# A minibinder for a Nitrospira tyrosine phosphatase domain

## The starting design

The starting design is an 89-residue minibinder that lays its first and third helices against a tyrosine specific protein phosphatases domain-containing protein from Nitrospira. Every structure and binding outcome described here is computed rather than measured.

Target sequence: MSLTVYPLNLRGQVYGSPMPFGLYDPGGTLLQDLKAADISAIVLLAEIEECREKTGRDLLAVYREEGLTVFPLPTPNYGIPSNSQLADVLKQARARASDGHNVLIHCSAGLGRTALFAALMAKDVLGLSGEEAINWLGQHKPDALLTPAQILVLLSWEEPLHVR

Starting binder: DDDDDDDDDDDDKKREKKRKFRSWTIKQLRIWLDLLDKKNPDKNGDDEFIKEIFEDLENLDPNDREEFKKFVRKFDKKFKEYFRLYEDQ

On binder helix 1, Lys17 forms a salt bridge with target Glu132, while Phe21 and Trp24 lie against the target helix bearing Ile134. Binder Gln28, Ile31 and Trp32 follow the target loop from Ala144 to Thr147. Helix 3 runs past target Leu155, Leu152 and Pro148 toward Tyr78. Each variant below is compared with its parent sequence, the best design up to that point.

## Helix 3 near target Pro148

F75W+F79Y alters two phenylalanines of helix 3. Both touch target Pro148, and Phe79 also meets Tyr78 and Thr147. Taken together, the substitutions appear to disfavor binding strongly in the prediction, and the parent stays. No reliable pose emerges. The larger indole or the added hydroxyl may fit poorly here, but their effects cannot be separated.

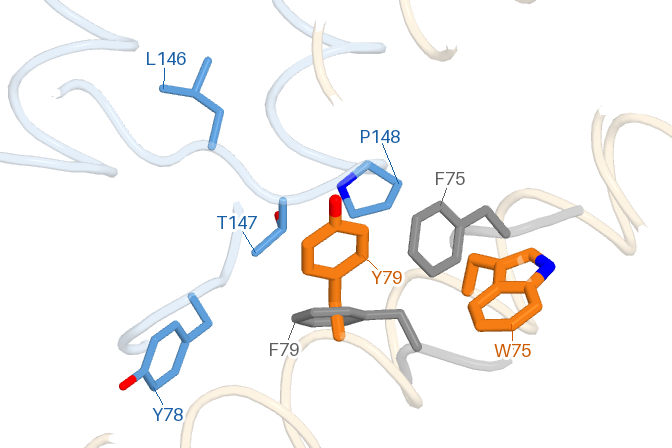
F75W+F79Y beside target Tyr78, Leu146, Thr147 and Pro148, with old side chains in gray, new ones in orange and target residues in blue. These views use one predicted model apiece and draw its polar contacts as dashes; the text follows the consensus of the predictions, so the two can differ.

D76N+E87D changes binder Asp76, which rests against target Pro148 and Ala149, and Glu87, which has no lasting target contact. Swapping in the pair is predicted to leave an about equally good binder, so it is not kept. Asn76 adds contact with Leu152 and a hydrogen bond to the Ala149 backbone, binder Val72 reaches Ile151, and Asp87 stays clear. Extra contacts evidently need not improve a design.

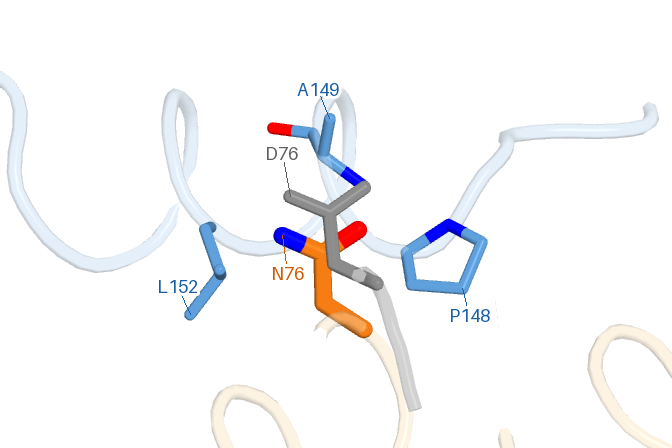
D76N with target Pro148, Ala149 and Leu152.

K80Q replaces a helix 3 lysine that makes no steady contact with the target. In the modelled complex, this variant binds about as favorably as the parent sequence, which is retained. Gln80 is also out of contact, which probably explains the indifference.

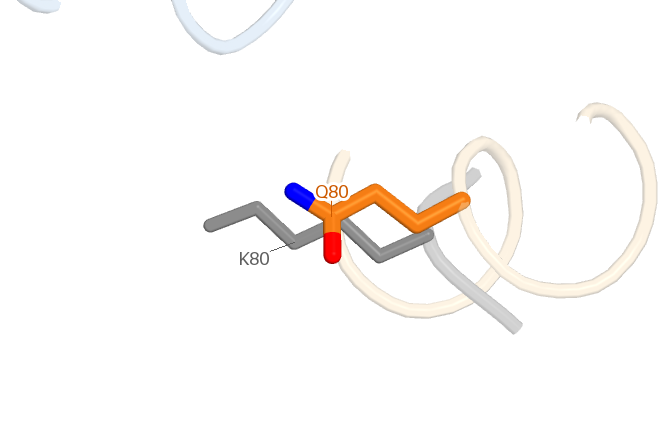
K80Q, with no target residue near enough to draw.

## The middle of helix 1 and the far end of helix 3

Q28N shortens a helix 1 side chain that touches target Leu145 and hydrogen-bonds to the backbone of Ala144 and Leu146. Bearing this substitution, the binder is predicted to bind more strongly, and it becomes the parent sequence. Asn28 gives up the Ala144 bond, keeps the one to Leu146 and nestles against both leucines. The shorter, less flexible amide may let the helix sit more snugly on the loop.

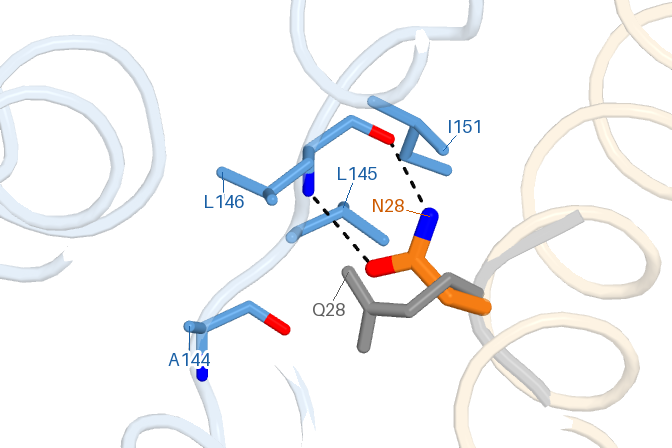
Q28N with target Ala144, Leu145, Leu146 and Ile151.

K20I+D76W replaces binder Lys20, which grazes target Asn135, and Asp76, now against Pro148, Ala149 and Leu152. The computed outcome is a loss of binding, and the pair is dropped. Ile20 makes no steady contact, and Trp76 trades Leu152 for Thr147. Since asparagine was tolerated at 76, the indole's bulk is a plausible cause, though K20I may contribute.

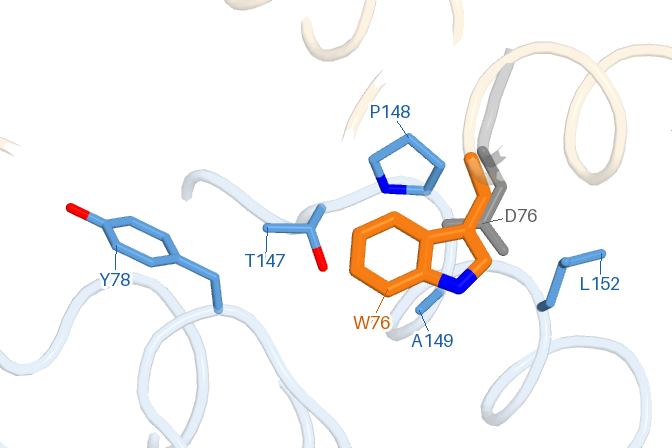
D76W with target Tyr78, Thr147, Pro148, Ala149 and Leu152.

K80Q+F83L changes binder Lys80, which in this parent brushes target Ala149, and Phe83, which has no stable contact. The pair appears to favor binding in the model, and both substitutions are carried forward. Gln80 stays off the target, while Leu83 settles against Tyr78. K80Q alone was neutral in the earlier parent, so this new hydrophobic contact is the likelier source of the gain.

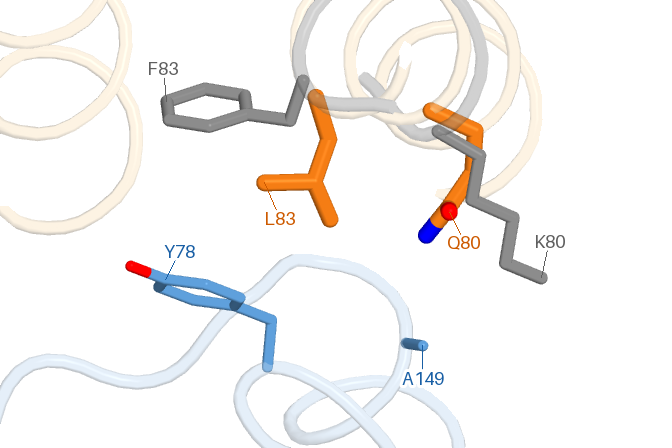
K80Q+F83L with target Tyr78 and Ala149.

W24F changes the helix 1 tryptophan that spans target Ile134, Gly138, Ala144 and Leu146. Swapping it in is expected to give a weaker binder, so Trp24 remains. Phe24 holds Ile134 and Gly138 but loses both loop residues. A single ring seems too small to bridge the target's helix and loop.

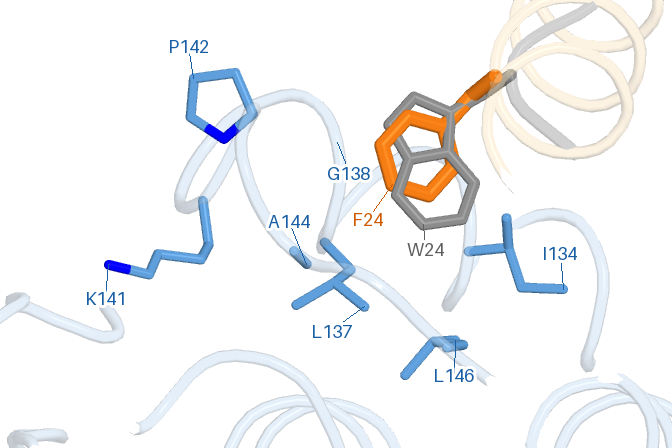
W24F with target Ile134, Leu137, Gly138, Lys141, Pro142, Ala144 and Leu146.

## Around target Tyr78 and the Leu145 loop

W32H+L83R alters both helices. Binder Trp32 covers target Tyr78 and Leu145 through Thr147 and hydrogen-bonds to the Leu146 backbone, while Leu83 touches Tyr78. In the predictions, this variant binds far less favorably than the parent sequence and is set aside. Its position on the target is uncertain. Histidine may miss the loop backbone, or arginine may spoil the hydrophobic contact with Tyr78.

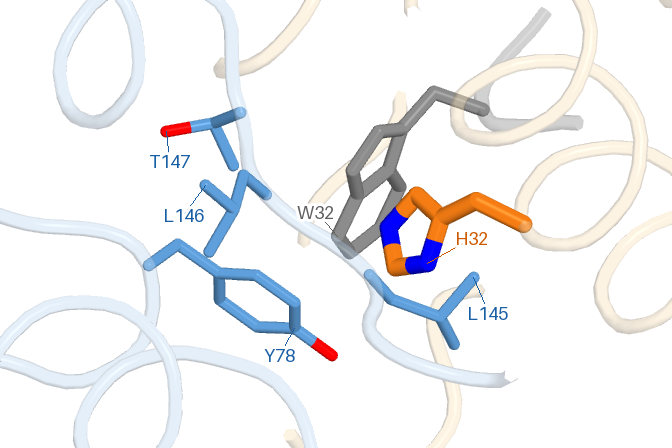
W32H with target Tyr78, Leu145, Leu146 and Thr147.

W32Q+F79L replaces the same tryptophan along with binder Phe79, which now leans on target Thr147 and Pro148. With these substitutions, the binder is predicted to bind far more strongly, and it becomes the parent sequence. Gln32 hydrogen-bonds to the backbone of both Leu145 and Leu146 and still touches Thr147, while Leu79 contacts Tyr78.

Elsewhere, binder Phe68 gains target Ile151 and Leu152, and Arg65 gains contact with Leu155 but loses its Glu131 salt bridge. Binder Trp24 parts from Leu146, and Thr25 from Ile151. An amide can both donate and accept hydrogen bonds, which suits exposed backbone, and removing two bulky rings may let the helices reseat. Neither substitution is tested alone.

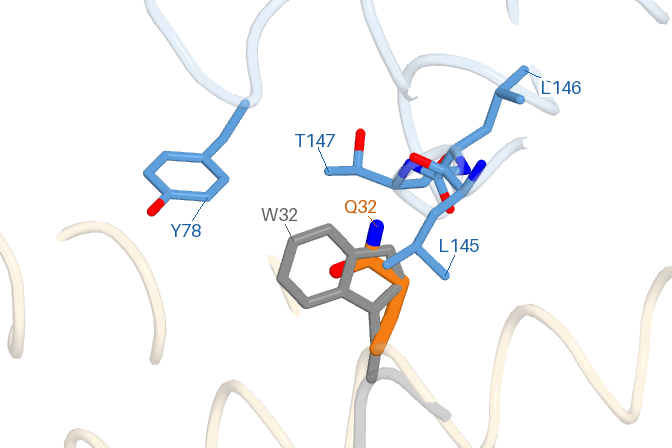
W32Q with target Tyr78, Leu145, Leu146 and Thr147.

K17R+L79F changes binder Lys17, which pairs with target Glu132 and makes a backbone hydrogen bond to Asn135, and Leu79, which touches Tyr78. The predicted outcome is a large loss of binding, and neither is adopted. Arg17 preserves both interactions and lies against Glu132, while Phe79 touches Tyr78 and Thr147. These contacts do not explain the loss, although it fits a preference for leucine at 79 alongside Gln32.

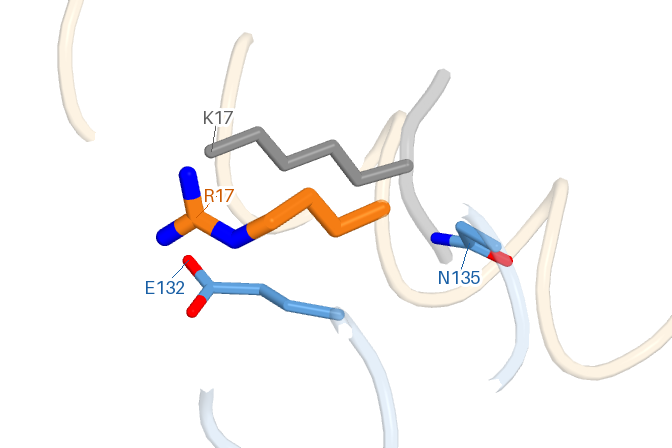
K17R with target Glu132 and Asn135.

## The flanks of the interface

W24F+K69I changes binder Trp24, now on target Ile134, Gly138 and Ala144, and helix 3 Lys69, which lies against Leu152. Together they appear to disfavor modelled binding heavily, and the parent stands. Phe24 loses Ala144, Ile69 only skims Leu155, and the binder shifts. Binder Thr25, Arg73 and Asp76 gain contacts, but Phe68 leaves Ile151 and Leu152, and Arg65 no longer rests on Leu155. W24F was already unfavorable alone, and the displacement of helix 3 may add to the cost.

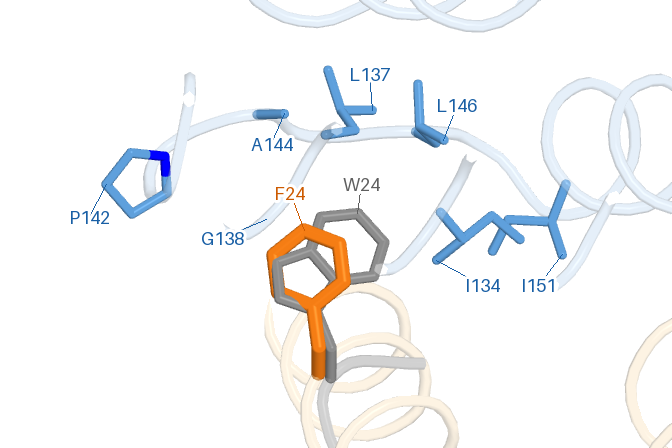
W24F with target Ile134, Leu137, Gly138, Pro142, Ala144, Leu146 and Ile151.

N63M+K69M replaces binder loop residue Asn63, in marginal contact with target Glu131, and again Lys69 on Leu152. Swapping these in is predicted to leave a much weaker binder, which is not kept. Met63 has no steady contact, and Met69 moves to Leu155. Binder Arg65 stops resting on that leucine, while Thr25 gains Ile151. Both replacements at 69 lose Leu152, suggesting that lysine's long aliphatic stem fits well there, though neither is isolated.

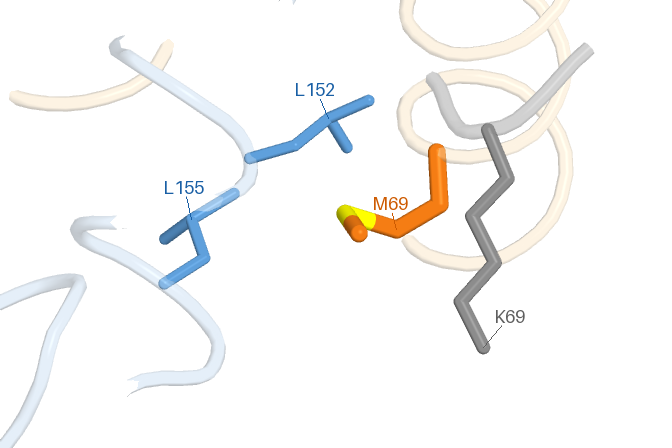
K69M with target Leu152 and Leu155, the old binder overlaid on the new pose.

K27R+Q89I changes helix 1 Lys27 and the binder's terminal Gln89, neither in steady contact with the target. In the computed complex, the variant binds far less favorably than the parent sequence and is discarded. Arg27 grazes target Pro142 and Ile89 reaches Tyr78, but binder Gln32 loses its Leu145 hydrogen bond and its side-chain fit against Leu146 and Thr147. New peripheral contacts seem to come at the expense of the central loop.

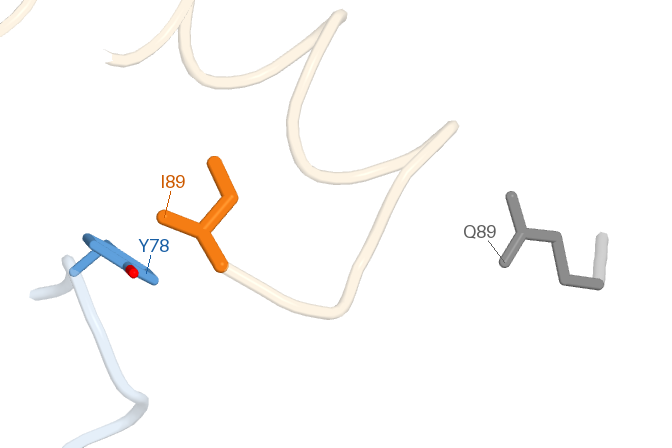
Q89I with target Tyr78, the old binder overlaid on the new pose.

W24F+Q89I again replaces binder Trp24, on target Ile134, Gly138 and Ala144, and the non-contacting Gln89. Bearing both, the binder is expected to bind much less strongly, so the parent is unchanged. The prediction cannot place it with confidence. Loss of the indole probably contributes, as every variant with Phe24 fares worse than its parent.

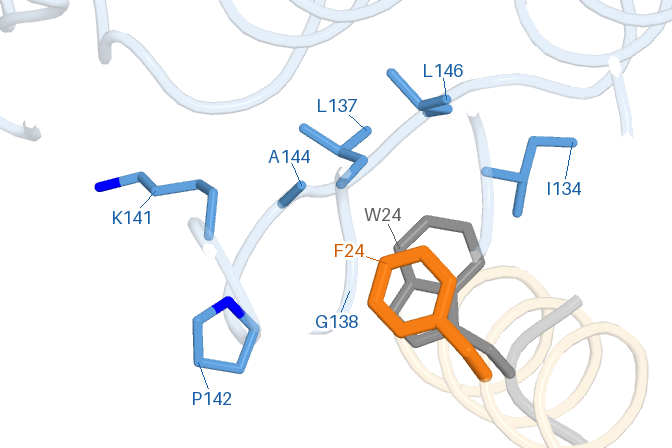
W24F with target Ile134, Leu137, Gly138, Lys141, Pro142, Ala144 and Leu146.

K20Q+R65S changes binder Lys20, lightly touching target Asn135, and Arg65, which lies along Leu155 and hydrogen-bonds to its backbone. The modelled outcome is a large loss of binding, and the pair is not adopted. Gln20 keeps the light contact, whereas Ser65 loses hold of the target. Serine's short reach is the likelier cause, although both variants that replace Lys20 fare worse.

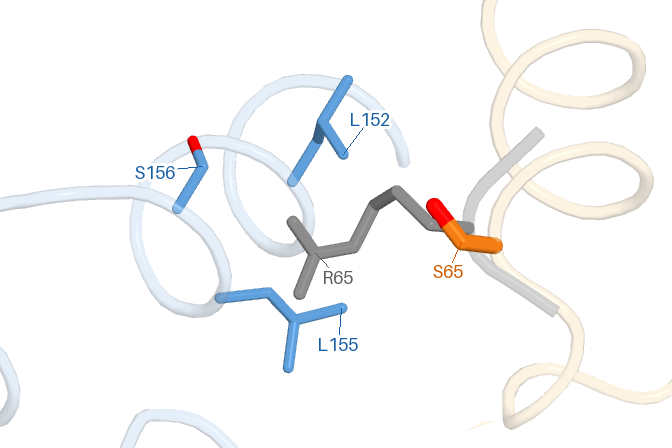
R65S with target Leu152, Leu155 and Ser156.

## What this target wants

The best design carries Q28N+W32Q+F79L+K80Q+F83L. It is predicted to bind far better than the starting design, with a confidently modelled interface.

Final binder: DDDDDDDDDDDDKKREKKRKFRSWTIKNLRIQLDLLDKKNPDKNGDDEFIKEIFEDLENLDPNDREEFKKFVRKFDKKLQEYLRLYEDQ

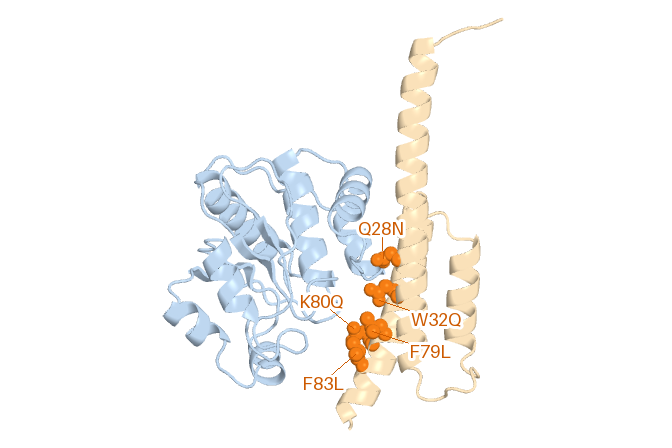
The final complex, with the target in pale blue, the binder in pale orange and side chains that differ from the start as orange spheres.

On helix 1, the predictions favor amides at binder positions 28 and 32, where asparagine and glutamine hydrogen-bond to the target's Leu145–Leu146 backbone. They favor tryptophan at 24 to bridge Ile134 and Gly138 to Ala144. The best design also keeps Lys17 paired with target Glu132, and hydrophobic Phe21, Leu29 and Ile31 against the target.

On helix 3, binder Phe68, Phe71, Val72 and Phe75 cover the largely hydrophobic strip from target Pro148 to Leu155. The predictions favor leucines at 79 and 83 against Tyr78, and the long side chains of Arg65 and Lys69 against Leu155 and Leu152. Position 80 tolerates lysine or glutamine.

The clearest single substitution to avoid is W24F. Paired variants also argue against larger aromatics at 75, 76 and 79, histidine at 32, arginine at 83, a short side chain at 65, hydrophobic replacements at 69, and peripheral contacts that loosen Gln32 from the target loop.